Q: Which surface does this nanobody cover on its target, a maltose acetyltransferase domain-containing protein from Bacillales?

Target: MLTEKEKMLQGAMYNPSDVQLAHDRMISKLMTRRYNNLLEDEVNARCKLIKEIFGTTGEHIHVEANIRVDYGYNIHVGENFYSNHDLTILDGASVTIGDNWMIAPGVKIGNNVVIASGAVVTKDIPDNAVVAGIPATVIRQIK

Starting nanobody: EVQLVESGGGVVQPGGSLRLSCVASRIDFSRLFIAWYRQTPGNQRDWLATIGPRGFSYYADSVKGRFTVSRDNAKNTVYLQMNSLRPEDTALYYCRDIRYSYWGQGTLVTVSS

Folding the sequences together gives this model.
Amino acid sequence: MLTEKEKMLQGAMYNPSDVQLAHDRMISKLMTRRYNNLLEDEVNARCKLIKEIFGTTGEHIHVEANIRVDYGYNIHVGENFYSNHDLTILDGASVTIGDNWMIAPGVKIGNNVVIASGAVVTKDIPDNAVVAGIPATVIRQIK
Amino acid sequence: EVQLVESGGGVVQPGGSLRLSCVASRIDFSRLFIAWYRQTPGNQRDWLATIGPRGFSYYADSVKGRFTVSRDNAKNTVYLQMNSLRPEDTALYYCRDIRYSYWGQGTLVTVSS
Repeated sequence: MLTEKEKMLQGAMYNPSDVQLAHDRMISKLMTRRYNNLLEDEVNARCKLIKEIFGTTGEHIHVEANIRVDYGYNIHVGENFYSNHDLTILDGASVTIGDNWMIAPGVKIGNNVVIASGAVVTKDIPDNAVVAGIPATVIRQIK
Repeated sequence: EVQLVESGGGVVQPGGSLRLSCVASRIDFSRLFIAWYRQTPGNQRDWLATIGPRGFSYYADSVKGRFTVSRDNAKNTVYLQMNSLRPEDTALYYCRDIRYSYWGQGTLVTVSS
């Protein structure tokens, strides 16, 4: 029998009110709150913590505060990920981001999103989208 | 199959200290988030502390300042150092791998005057 977390990870319908999932979001909120409160000169701590918050990352990553995510572990970014301030990623389903990224301030990324390598994201990305280019635009929808 | 084994519980006087251990086997310990919980009869398990694979720790308000979680990756072990123990800390203490939801069997801590 699949748990609600297993259903979520497989892309199936799931109950977000599940006790384990609610606890995961609480831990994620504690992690992002710490991230957002790090001092500007705590560069090493910032780098280490974002690598714990996101599910997978490359070696070089920089994310400006403040960030907001649902789980964190559904977020998979490639090498040389850069995001400006106030990034929101609603990772209630997988969010995959390629290499060599630049994200403008205040961008909100929905769930079930694939962002192609080399894209420059300047606008919010809706749920269930594949985006690419400079500036990034939706090139396909995911069902 | 992943196993988590708690140890270090026992009887201690109020104001005393104990260190609990959680040893993980059959999994890549370096990627685990380990949390400590405690349970009294008839109640839900209460979350106490979590430590991530890179060493960041998080605490429930009820134990902040008295309990410290730490990890030793060479020994595949997470510790819970409990100081200034009170009778209300009497409980069965569990460790858990929160990402994959594996639990240990628990270790009993009794704080008695």

A: A mostly helical face, where the target's hydrophobic I27, L30 and M31 lie among charged residues such as R34, K48 and E52. Numbering is sequential along each chain, with no antibody scheme. All structures and effects on binding here are computed, not measured.

Q: Call the best design so far the parent. With T50V and R54G, does the binder become less sticky?

A: Yes, far less, by prediction. In CDR2, T50 grazes target I27, while R54 lies against target K48, K51 and E52. The mutant has no reliable pose to show which substitution matters.

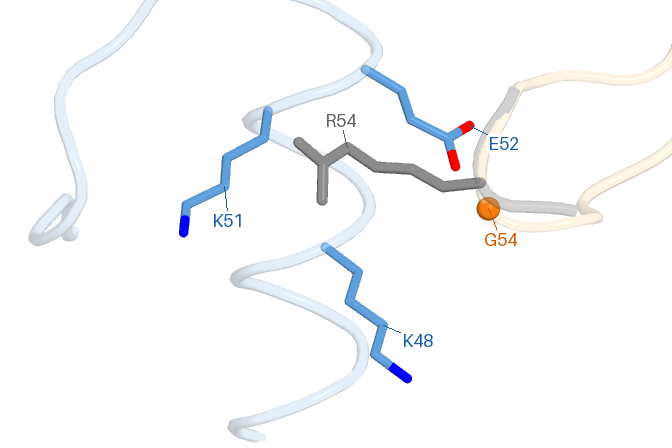
R54G beside target K48, K51 and E52, with the old side chain gray, the new one orange and target residues blue. Dashes in these pictures mark polar contacts in a single prediction; the description keeps to bonds found in a majority of the models.

Q: Might F56V with I98M bind more poorly?

A: Yes, much poorer binding is expected. The parent's F56 rests on target R34, K48 and L49, and its I98 on I27. Valine may be too short to replace the ring, though no dependable pose confirms this.

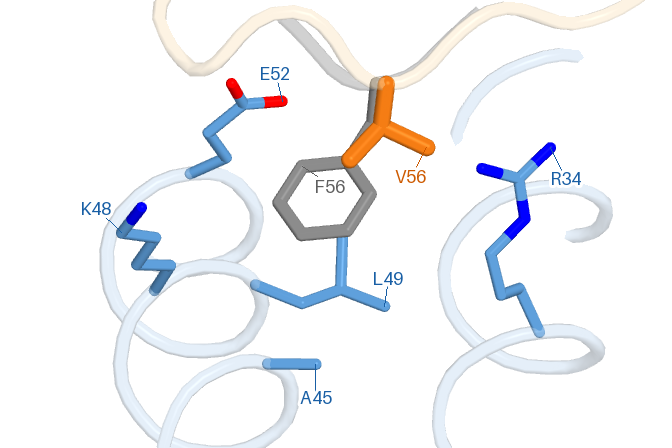
F56V overlaid on the parent's pose, near target R34, K48 and L49.

Q: I need a binder at least as good as the parent. Does R96Y with I98L and R99F clear that bar?

A: No, it is predicted to fall far short. These CDR3 substitutions put at risk R96's hydrogen bond to target Q20 and packing against target I27 and Y73. The new contacts are uncertain.

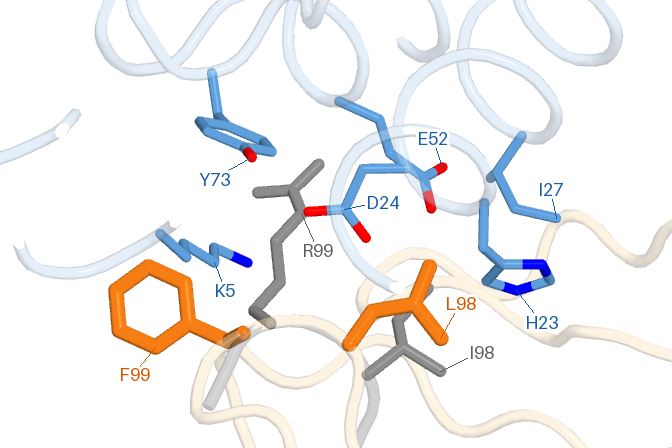
I98L and R99F near target K5, I27 and Y73.

Q: Do F33L, S57F and S101A make it less sticky?

A: Yes, the modelled grip is far weaker. Binder F33 touches target M31 and E52, and S57 makes a backbone hydrogen bond with target R34. Alanine removes the S101 hydroxyl that bonds to target Q20, but without a clear pose the cause stays open.

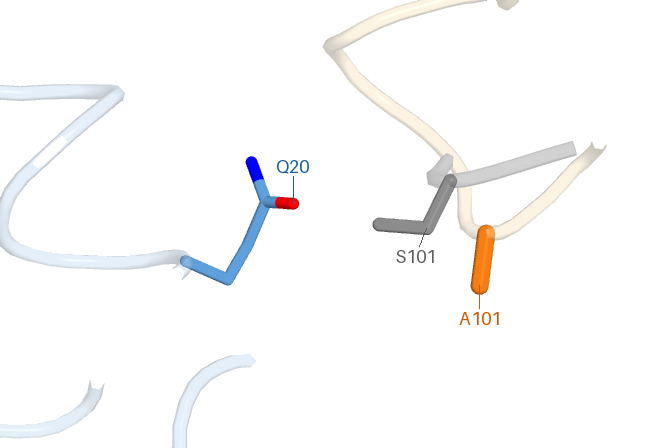
S101A overlaid on the parent's pose, beside target Q20.

Q: Should F33L, G52A and R99K together bind more poorly?

A: Yes, far more poorly, by prediction. Binder G52 skims target E52, while R99 meets target K5 and Y73. An added methyl might crowd CDR2, but the mutant cannot be placed reliably.

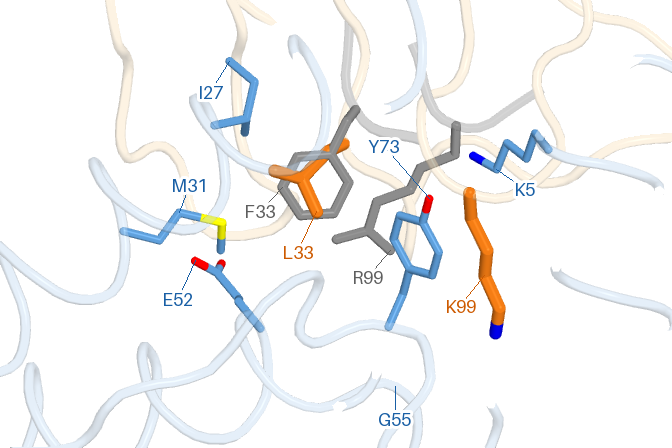
R99K and F33L near target K5, M31, E52 and Y73.

Q: Does F33Y with F56A and Y58I match the parent?

A: No, its computed binding falls far below, with no settled pose. The parent's Y58 covers target L30, M31 and R34, so removing its ring along with F56's plausibly strips away much packing.

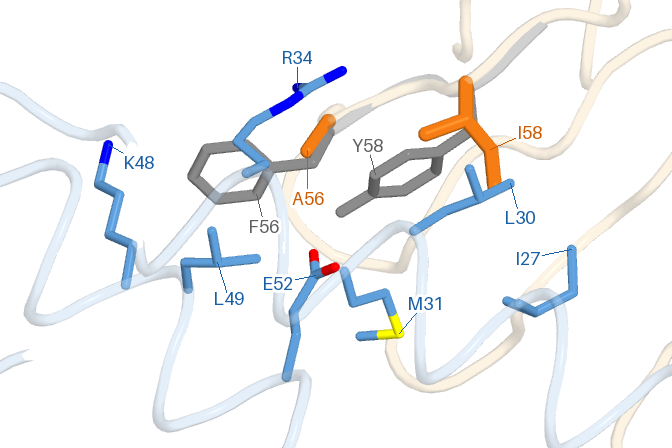
Y58I and F56A overlaid on the parent's pose, near target L30, M31, R34 and L49.

Q: With R54S and S57D, is the binder less sticky?

A: No, it is predicted to be stickier, and becomes the parent. S54 keeps the backbone hydrogen bond to target E52 and adds one through its side chain, while D57 adds a salt bridge to target R34. Less positive charge near target K48 and K51 may also help, though neither substitution is isolated.

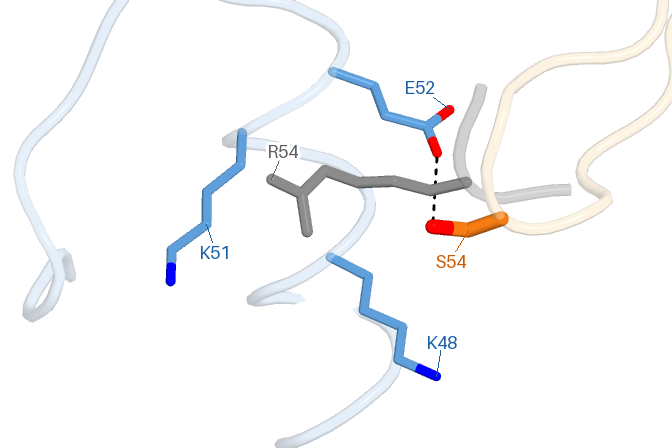
R54S beside target K48, K51 and E52.

Q: Might F33R with D57S bind more poorly?

A: Yes, much weaker binding is expected. Serine gives up the salt bridge to target R34, and arginine brings charge toward hydrophobic target M31. Either could hurt, but no trustworthy pose emerges.

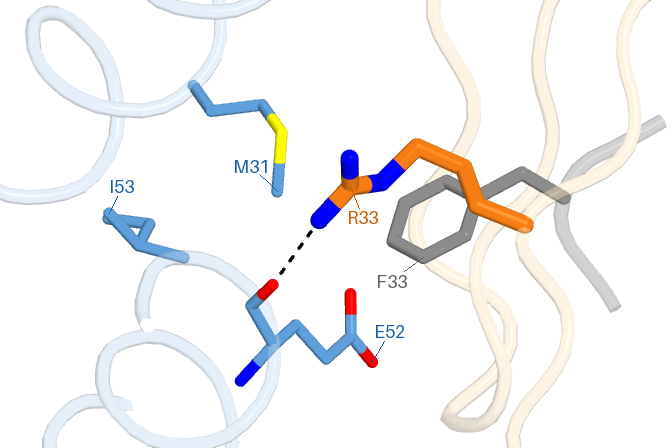
F33R near target M31, E52 and I53.

Q: Do P53K, D57Y and R96N clear the parent's bar?

A: No, the prediction falls far short. The parent's P53 touches target E52, its D57 pairs with R34, and its R96 bonds to Q20. Disturbing all three may be too much, although the replacements' contacts are unknown.

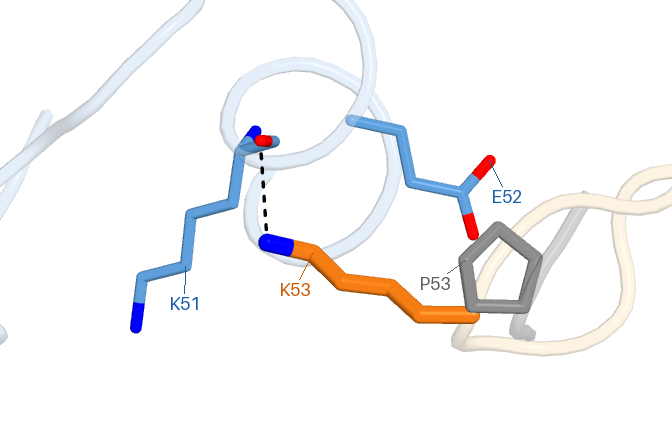
P53K beside target K51 and E52.

Q: Does F33W with D57S loosen the grip?

A: Yes, greatly, in the model. The salt bridge to target R34 is again removed, and tryptophan may be too bulky beside target M31 and E52. No credible pose settles it.

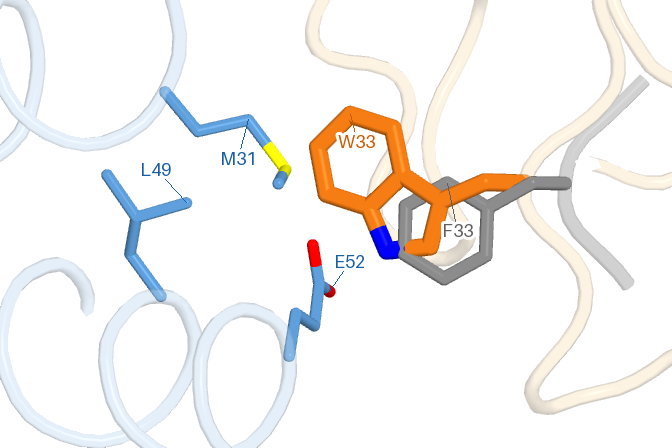
F33W near target M31, L49 and E52.

Q: Would you expect poorer binding from F56L with Y58Q?

A: Yes, far poorer binding is predicted, with no firm pose. The parent's F56 sits on target A45 and L49, and its Y58 on L30, M31 and R34. Leucine and glutamine probably cannot reproduce those broad, flat contacts.

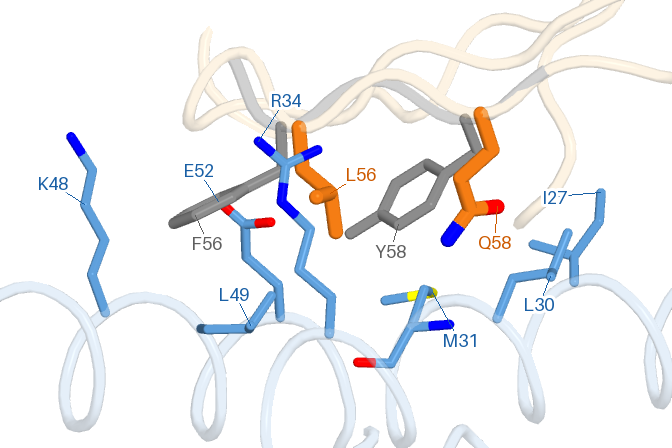
F56L and Y58Q near target L30, M31, R34 and L49.

Q: Is S54D with Y58R at least as good as the parent?

A: No, it is computed to be far worse. Aspartate would face target E52, where serine makes a hydrogen bond, and arginine would approach target R34. Charge repulsion is plausible, but the mutant's placement is uncertain.

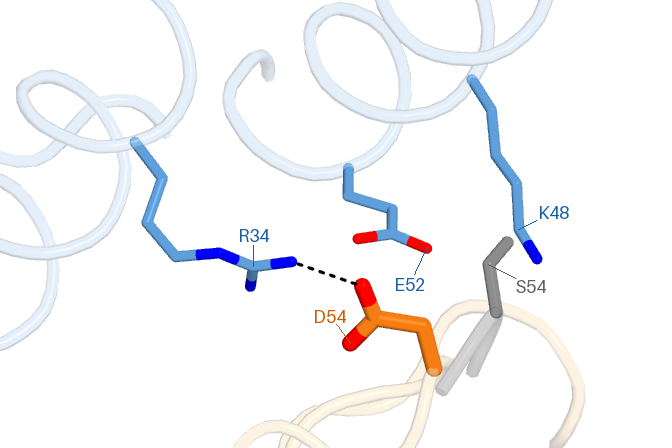
S54D near target R34, K48 and E52.

Q: With R96Y and Y100R, does stickiness drop?

A: No, predicted stickiness rises, making this the parent. Y96 trades arginine's hydrogen bond to target Q20 for packing there and a bond to target K5. Position 100 has no steady contact before or after, though it may still contribute. Elsewhere, binder Y37 switches its hydrogen bond from target H23 to Q20, binder Q44 and T50 settle against target V19 and I27, and binder W47 leaves target M26.

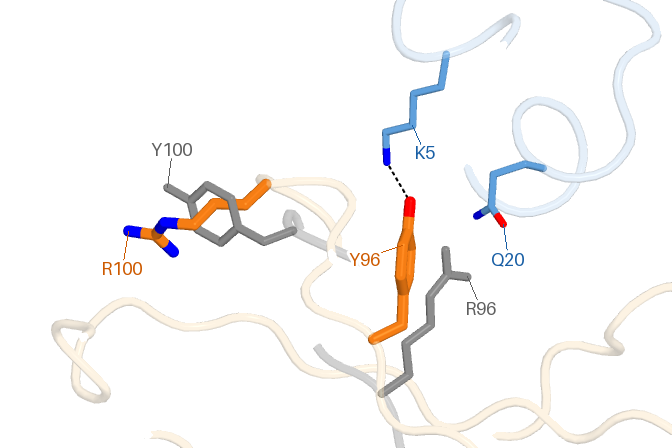
R96Y and Y100R with target K5 and Q20.

Q: Might S54G with F56R bind more poorly?

A: Yes, a large loss is expected, and the pose is unresolved. Glycine lacks the hydroxyl that bonds to target E52, and arginine replaces a ring lying on target R34 and L49, where positive charge probably fits badly.

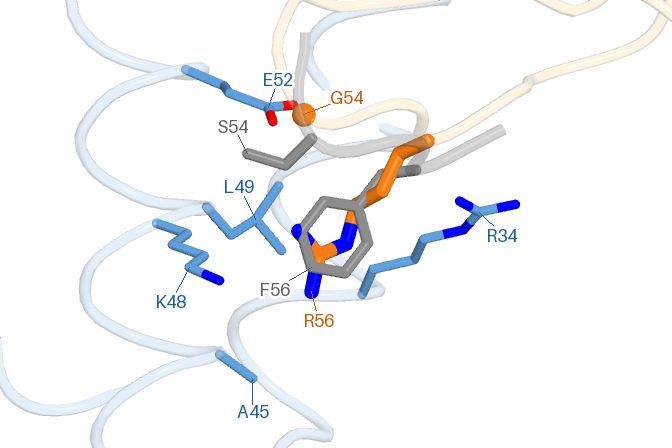
F56R and S54G near target R34, L49 and E52.

Q: Does F56R with D57T measure up to the parent?

A: No, it is predicted to miss by far. Threonine removes the charge paired with target R34, while arginine adds a like charge nearby. That suggests repulsion, without a convincing pose to show it.

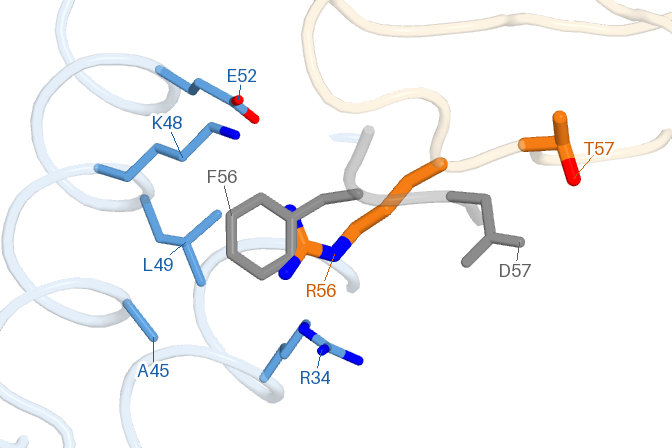
F56R and D57T near target R34, K48 and L49.

Q: Do F33L, P53N and S101G leave it less sticky?

A: No, it is modelled as stickier, and becomes the parent. L33 keeps the packing on target M31 and E52, N53 replaces proline's packing with a backbone hydrogen bond to E52, and G101 largely lets go of target K5. Binder R31 gains a bond to the backbone of target G55, while binder Y37 regains its bond to H23 and W47 shifts from H23 to M26. D57's salt bridge is lost, so it seems dispensable here. No single substitution can take the credit.

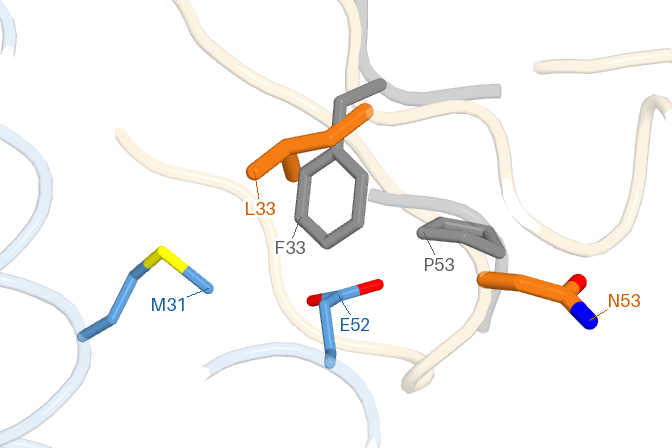
F33L and P53N beside target M31 and E52.

Q: Might R31D with F56R bind more poorly?

A: Yes, poorer binding is expected, so the parent stays. In CDR1, D31 loses arginine's hydrogen bonds to the backbone of target K51 and G55. R56 gives up packing on target R34, L38, A45 and L49 and sits close to R34's like charge. Both probably cost something.

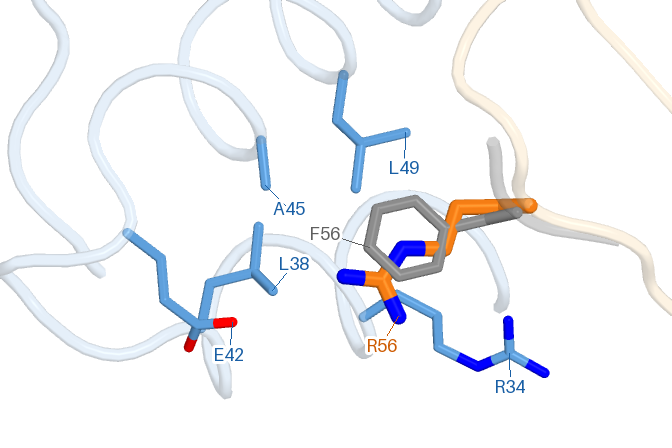
F56R near target R34, L38, A45 and L49.

Q: Which design is best overall?

A: The one carrying F33L, P53N, R54S, S57D, R96Y, Y100R and S101G. It is predicted to bind far better than the start, with moderate confidence in its interface.

Final nanobody: EVQLVESGGGVVQPGGSLRLSCVASRIDFSRLLIAWYRQTPGNQRDWLATIGNSGFDYYADSVKGRFTVSRDNAKNTVYLQMNSLRPEDTALYYCYDIRRGYWGQGTLVTVSS

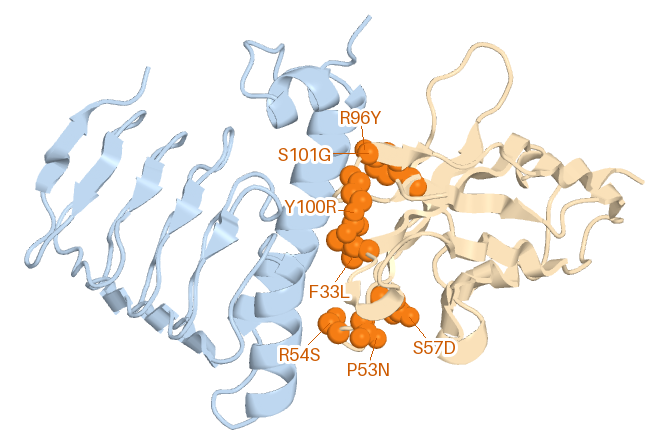
The final complex, with the target pale blue, the binder pale orange and substituted side chains as orange spheres.

Q: What does this target want from a binder?

A: The predictions favor hydrophobic cover over target I27, L30, M31 and L49, supplied by binder L33, W47, F56, Y58 and I98. Around that, they favor hydrogen bonds: binder N53 and a small, polar S54 to target E52, binder R31 and R99 to the target backbone, binder Y37 to target Q20 and H23, and binder Y96 to target K5.

They disfavor losing the rings at binder positions 56 and 58, adding positive charge near target R34, or placing an acid against target E52. These lessons come from combined substitutions, and context matters: F33L and R96Y each appear in both losing and winning mutants.